# Nanobody design against a Trm112 family protein

The target was a Trm112 family protein from Nitrosopumilus.

Target sequence: MNKTMIDILACPIDKSFPLELFEIEENNNIVSEGVLFCSKCSRFYPIIEEIPIMLPDELRDKKQEIEFLKNFRDKLPEKIITKANPWHL

Starting nanobody, numbered sequentially along the chain: QVQLQESGGGLVQAGGSLRLSCAASGRIDRRYIIGWFRQAPGKEREFVAAIILILDTTKYVDSVKGRFTISRDNSKNTVYLEMNSLKPEDTAVYYCGAEPLGGVPGLGSDNWAYWGQGTQVTVSS

A model of the two together, with the target as the first chain:
């Protein structure tokens, strides 16, 4: 994800703007792994292979996203890891 | 730009099977959700199945789970809907849709970026 996209992306559920960006891996102003977080509804949206996965809850894959949180537990804050919607560790 | 064309619809008896195809004329890459929706006369277009290409994840509406399978053939730039154990309530026009990730995709049929023209599926009792 190009970091300038934070200036146009809104929460797909409640349209809150701006979203908080948490970078896990970055190269040349491109976030390859990370999280976008909505402070209004506390939903997190993973960034995987440079793509922000901004889906409504019914299209999300709980198993894959729980594994994402486990893999990056040490690189993300507790408000995401243990308290985020739609699920957390 | 992505252009989508559905095929494979028709008339089938209850309990029968059909395979729908969605051929894309533009580039479909890992940045897309590809989905099937259906619309019966006098009803709103409803979600049936989707494949999220980057995750290789499939999703289904509960009423088709175990009967319908969505799949992809990258070599032909085509997504399929295998429909088995068809019921009269599956009668509808089936639409293929494509929605790019990284925007703000809606779940309503009106919120997807690209649509095909639809293919009729009729299931007789």

Every structure and outcome here came from a prediction model, and none was measured in the lab.

## 1. G102F

Let's begin in the binder's CDR3, with G102F. The glycine only grazed the target's Met5, Leu9 and Pro52.

Predicted binding was improved, and this candidate became the baseline. The new ring packed against target Met5, and binder Leu101 gained a backbone hydrogen bond with target Met54. Phenylalanine probably covered a hydrophobic patch that glycine had no side chain to reach.

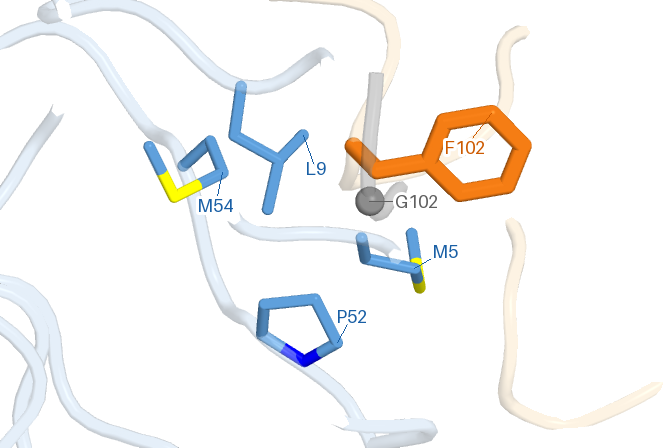
G102F beside target Met5, Leu9, Pro52 and Met54, with the old side chain gray, the new one orange and target residues blue. Here and below, any dashes link polar atoms that lie close in one sampled model; the discussion ignores those that don't recur across predictions.

## 2. L55T

Now to CDR2, and L55T. The binder's Leu55 packed against target Ile53, and its backbone hydrogen-bonded to target Gln64.

The calculation disfavored this mutation. Threonine kept the hydrogen bond but lost the packing, and binder Leu101 let go of target Ile51 and Met54. A shorter, more polar side chain seemed a poor partner for an isoleucine.

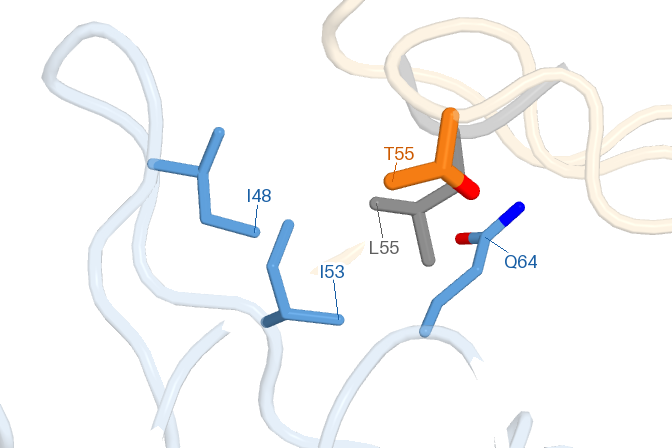
L55T with target Ile48, Ile53 and Gln64.

## 3. P105T

Back in CDR3, P105T replaced a proline that rested on the target's own Leu55.

Predicted binding was reduced. Threonine merely brushed target Pro12 and Pro56, and over in CDR2, binder Leu55 lost its contacts with target Ile53 and Gln64. Proline restricts the backbone, so it may have been holding CDR3 in a useful shape.

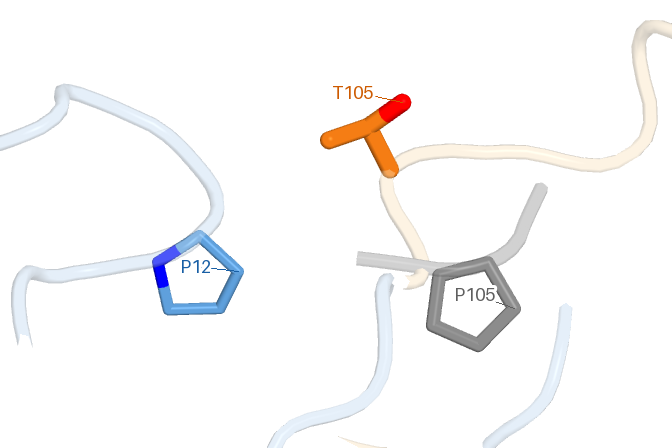
P105T near target Pro12, with the old binder laid onto the new pose.

## 4. L55T and G106R

This candidate paired L55T with G106R. Binder Leu55 had contacted target Ile53 and Gln64, while Gly106 had hardly reached target Pro56 and Leu59.

The pair was predicted to bind more weakly. Arginine did pack against target Pro56, but threonine again gave up Ile53. We had already seen L55T cost something alone, and the added arginine did not rescue it.

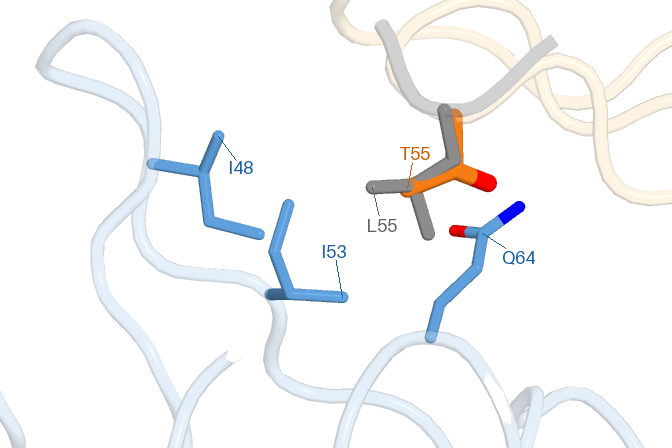
L55T with target Ile48, Ile53 and Gln64.

## 5. L55V and G106Q

The same positions came up with L55V and G106Q, replacing the leucine against target Ile53 and the glycine near target Pro56 and Leu59.

Together they were predicted to diminish binding. Valine held the backbone bond to target Gln64 without packing on Ile53, and glutamine only skimmed target Glu58. Valine is hydrophobic, so reach may have mattered too, though we can't separate the two mutations.

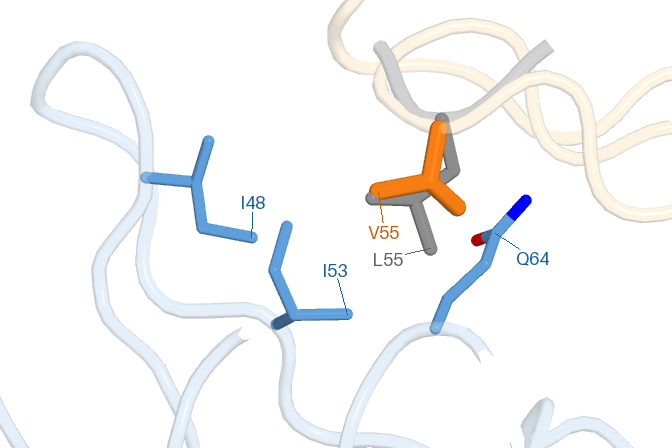
L55V with target Ile48, Ile53 and Gln64.

## 6. L55A and G106D

Next came L55A with G106D. Again, the leucine had engaged target Ile53 and Gln64, and the glycine had lain loosely by target Pro56 and Leu59.

Predicted binding was greatly reduced, and the model could not place the binder with confidence. That left no contacts to read. Alanine removed most of a hydrophobic side chain, and aspartate put a negative charge in a loop near target Glu58; either might have hurt.

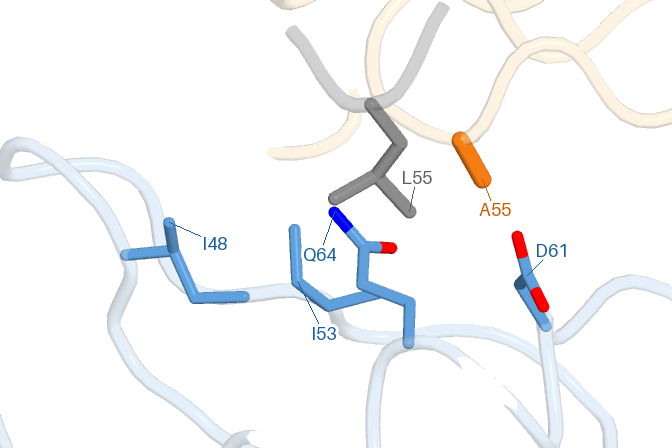
L55A with target Ile48, Ile53, Asp61 and Gln64.

## 7. I52V and A113G

Here the mutations were I52V in CDR2 and A113G in CDR3. Binder Ile52 lightly touched target Leu55 and Leu59, and Ala113 had no consistent contact.

The calculation favored this candidate, so both mutations joined the baseline. Valine's contacts stayed faint and glycine made no lasting ones, but the binder's framework residue Phe47 now packed against target Leu59. Perhaps the binder settled differently, though the contacts don't tell us which mutation helped.

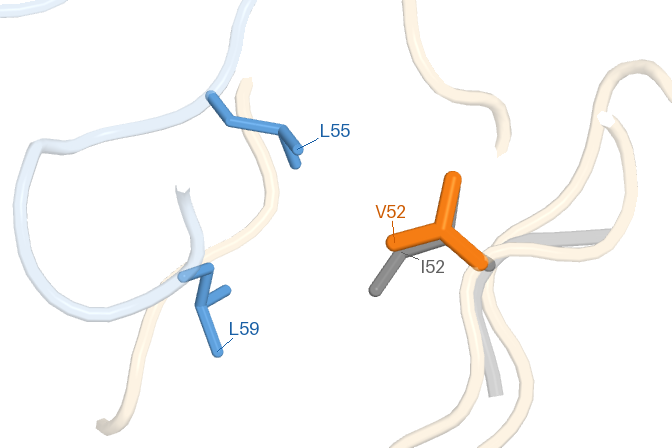
I52V with target Leu55 and Leu59.

## 8. R30Q

Let's turn to CDR1 and R30Q. Binder Arg30 formed a salt bridge with target Glu49, hydrogen-bonded to that residue's backbone, and packed against target Ile51.

With glutamine, the nanobody was predicted to bind more weakly. Only a glancing contact with Ile51 remained. Glutamine is shorter and neutral, so the likely cost was the loss of both reach and a charge to match the glutamate.

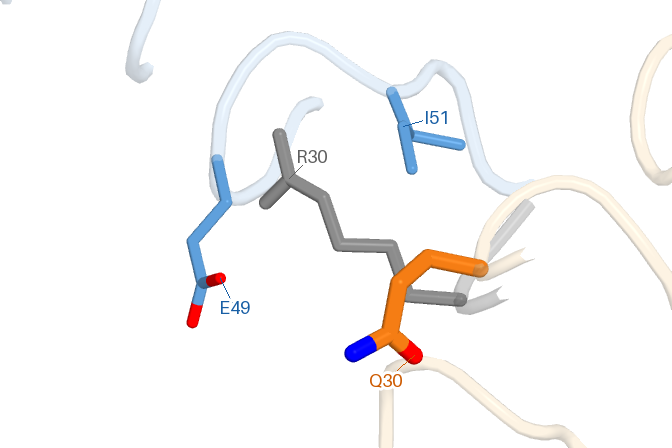
R30Q with target Glu49 and Ile51.

## 9. L55T

L55T returned, this time on the baseline carrying Val52 and Gly113. Here the binder's leucine packed against both Ile53 and Gln64 of the target.

Predicted binding was sharply reduced. Threonine scarcely met either residue, and binder Leu101 lost target Ile51. On a different background, then, threonine again looked too short for the site.

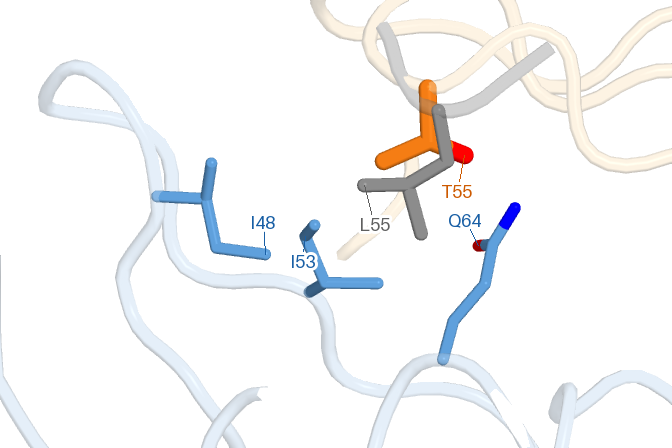
L55T with target Ile48, Ile53 and Gln64.

## 10. P105T

P105T was also tried on this baseline, where the proline still lay against target Leu55.

It was strongly disfavored by the calculation. Threonine sat loosely near target Pro12 and Pro56, while binder Phe47, Leu55 and Leu101 lost their packing on target Leu59, Ile53 and Ile51, respectively. Such scattered losses suggested that the proline helped position the wider interface.

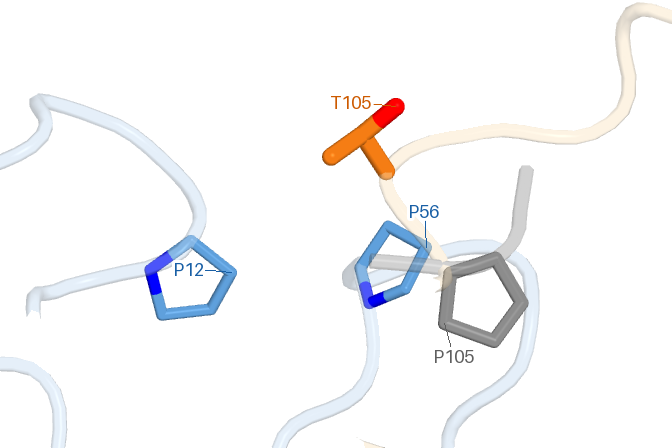
P105T near target Pro12 and Pro56, with the old binder laid onto the new pose.

## 11. L55S and G106F

Now consider L55S with G106F. The leucine had leaned on target Ile53 and Gln64, and the glycine had just reached target Pro56 and Leu59.

This candidate was predicted to bind far more weakly, and no reliable pose emerged. Serine may have left a gap, or phenylalanine may have crowded CDR3, but we can't divide the blame.

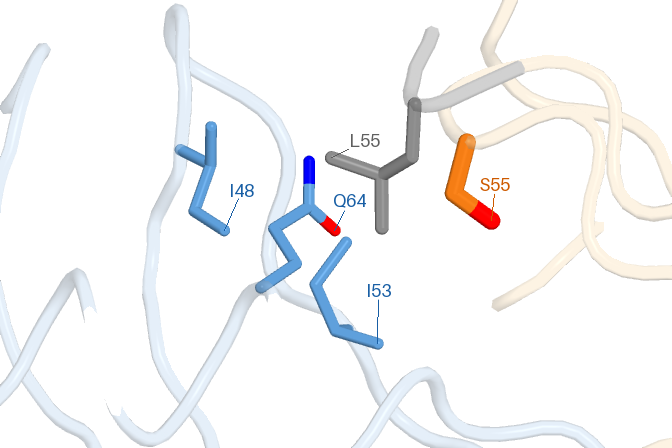
L55S with target Ile48, Ile53 and Gln64.

## 12. T57S

T57S removed a methyl group from a CDR2 threonine that packed against target Asp61.

Predicted binding was essentially unchanged, and the baseline kept its threonine. Serine made the same contact, so the methyl apparently contributed little beside this acidic residue.

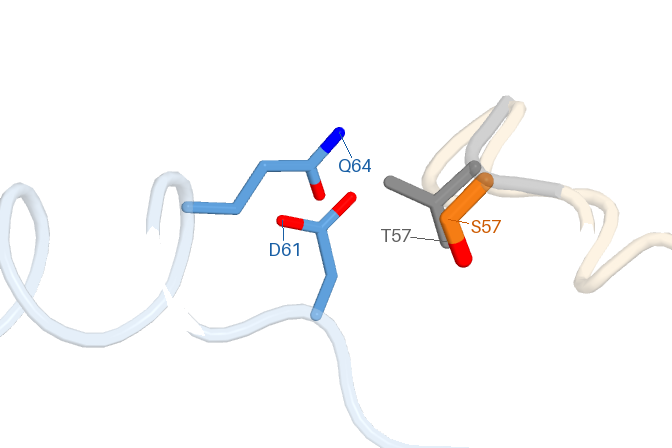
T57S with target Asp61 and Gln64.

## 13. I54Q and P105W

This candidate combined I54Q and P105W. Binder Ile54 packed against target Ile48, Glu49 and Ile51, and Pro105 against target Leu55.

The calculation heavily disfavored it and gave no dependable placement. Glutamine brought a polar group to a largely hydrophobic patch, while tryptophan added bulk and removed proline's constraint. Either could have been responsible.

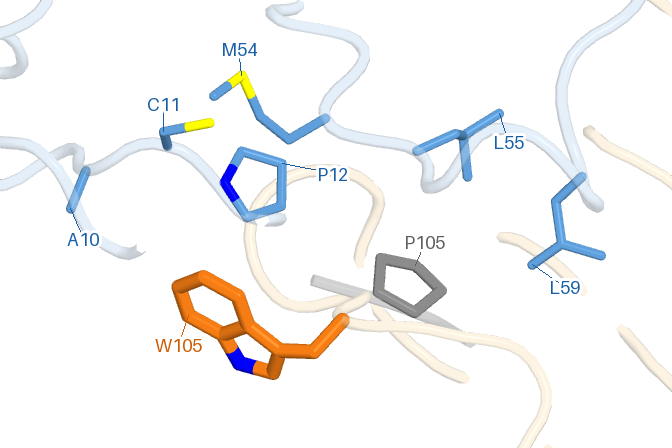
P105W near target Pro12, Met54, Leu55 and Leu59, with the variant laid onto the earlier design's pose.

## 14. G106R

Here we see G106R on its own. The binder's glycine had made only marginal contact with target Pro56 and Leu59.

The mutation was predicted to diminish binding greatly. Arginine found a hydrogen bond to the backbone of target Pro12, yet binder Phe47, Leu55 and Leu101 all lost hydrophobic contacts. Glycine's small size or backbone freedom probably let the loop fit, which would have been worth more than the new bond.

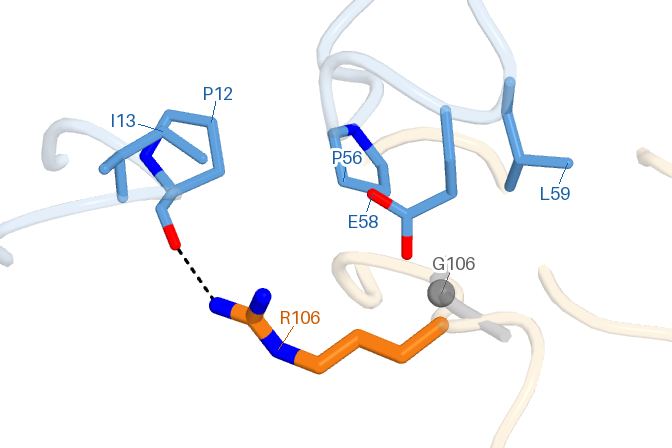
G106R with target Pro12, Ile13, Pro56, Glu58 and Leu59.

## 15. L101N

L101N changed a CDR3 leucine that packed against target Ile51 and Leu55 and shared a backbone hydrogen bond with target Met54.

Predicted binding was much reduced. Asparagine preserved the backbone bond but lost the side-chain packing, and binder Phe47 came away from target Leu59. The two residues are similar in size, so polarity was the likely problem on this greasy surface.

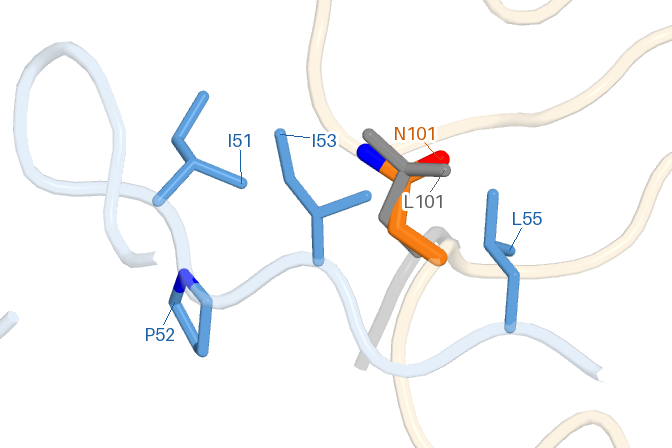
L101N with target Ile51, Pro52, Ile53 and Leu55.

## 16. L55M

We come back to CDR2 with L55M. The binder's leucine, remember, packed against target Ile53 and Gln64.

Methionine was predicted to boost binding, and it entered the baseline. It packed against Gln64, and its backbone hydrogen-bonded to that residue. Binder Val52 gained packing on target Leu55 and binder Thr57 a hydrogen bond to target Asp61, although binder Leu101 lost its bond to target Met54. A long, flexible hydrophobic side chain may have seated CDR2 in a way the shorter replacements could not.

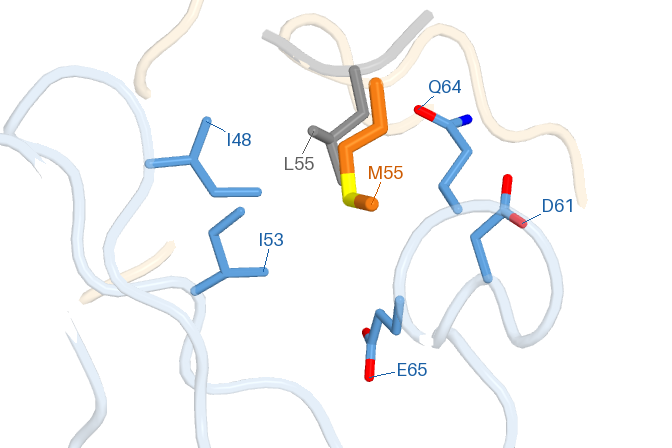
L55M with target Ile48, Ile53, Asp61, Gln64 and Glu65.

## 17. P100L

P100L altered a CDR3 proline that had no sustained contact with the target.

The candidate was predicted to bind more tightly and became the baseline. Leucine made no lasting contact either, but look at its neighbors. Binder Leu101 packed against target Ile53 and regained its backbone bond with Met54, and binder Phe102 reached target Pro52. Meanwhile, binder Val104 and Pro105 eased off target Pro12 and Leu55. The effect was presumably indirect, with the loop free to shift once this proline was gone.

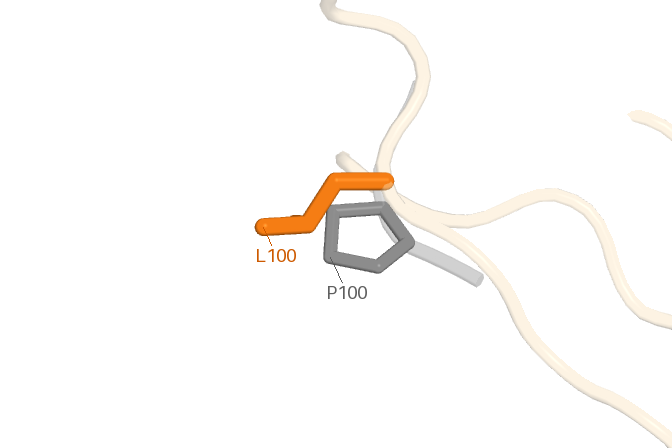
P100L, with no target residue close enough to be drawn.

## 18. L101E and P105F

Now take L101E with P105F. Binder Leu101 packed against target Ile53 and Leu55 and bonded to the Met54 backbone, while Pro105 only grazed target Pro12, Ile13 and Pro56.

Predicted binding was reduced by a wide margin. Glutamate kept Met54 and Leu55 but lost Ile53, and phenylalanine packed against target Pro12. Binder Val104 lost its own backbone bond to Met54. A charge on a hydrophobic surface and a reshaped loop were both plausible causes.

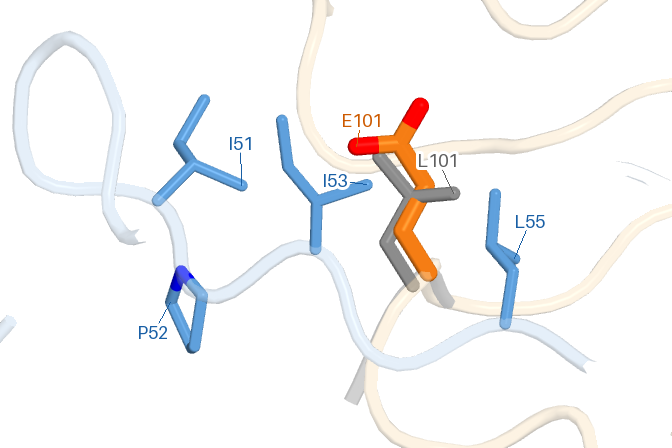
L101E with target Ile51, Pro52, Ile53 and Leu55.

## What the predictions favored

The best design was candidate 17, carrying I52V, L55M, P100L, G102F and A113G. It had a confidently modelled interface and was predicted to bind far more tightly than the starting nanobody.

Its sequence: QVQLQESGGGLVQAGGSLRLSCAASGRIDRRYIIGWFRQAPGKEREFVAAIVLIMDTTKYVDSVKGRFTISRDNSKNTVYLEMNSLKPEDTAVYYCGAELLFGVPGLGSDNWGYWGQGTQVTVSS

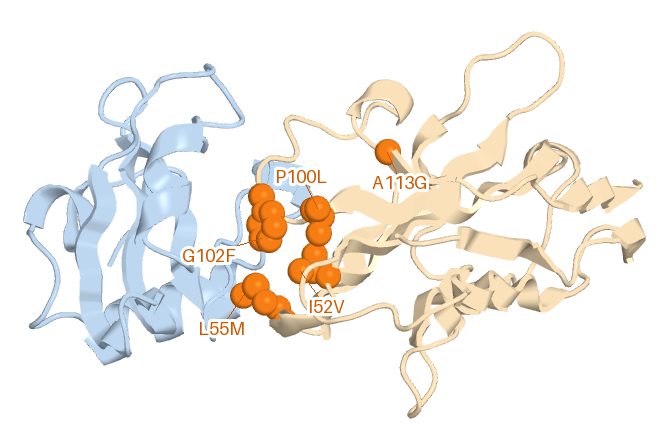
The final complex, with the target pale blue, the binder pale orange and side chains that differ from the start as orange spheres.

So what did this target want? Above all, the predictions favored hydrophobic cover for its loop from Ile51 to Pro56. Binder Leu101 lay on target Ile53 and Leu55, and Phe102 on target Met5 and Pro52, while the backbones of binder Leu101 and Val104 bonded to target Met54. In CDR2, position 55 did best with a long hydrophobic side chain, with methionine reaching target Ile53 and Gln64 in the final model. Binder Ile54 covered target Ile48, Ile51 and Ile53, and binder Phe47 and Leu107 met target Leu59, though none of those three binder residues was tested alone.

Among the polar contacts, the calculation preferred arginine to glutamine at binder position 30, opposite target Glu49, and accepted threonine or serine at 57, beside target Asp61.

Loop shape seemed to matter as well. The predictions favored leucine over proline at binder position 100, but keeping Pro105 and Gly106. They argued against short side chains at 55, polar ones at 101 and bulk at 106, even when that bulk brought a new contact.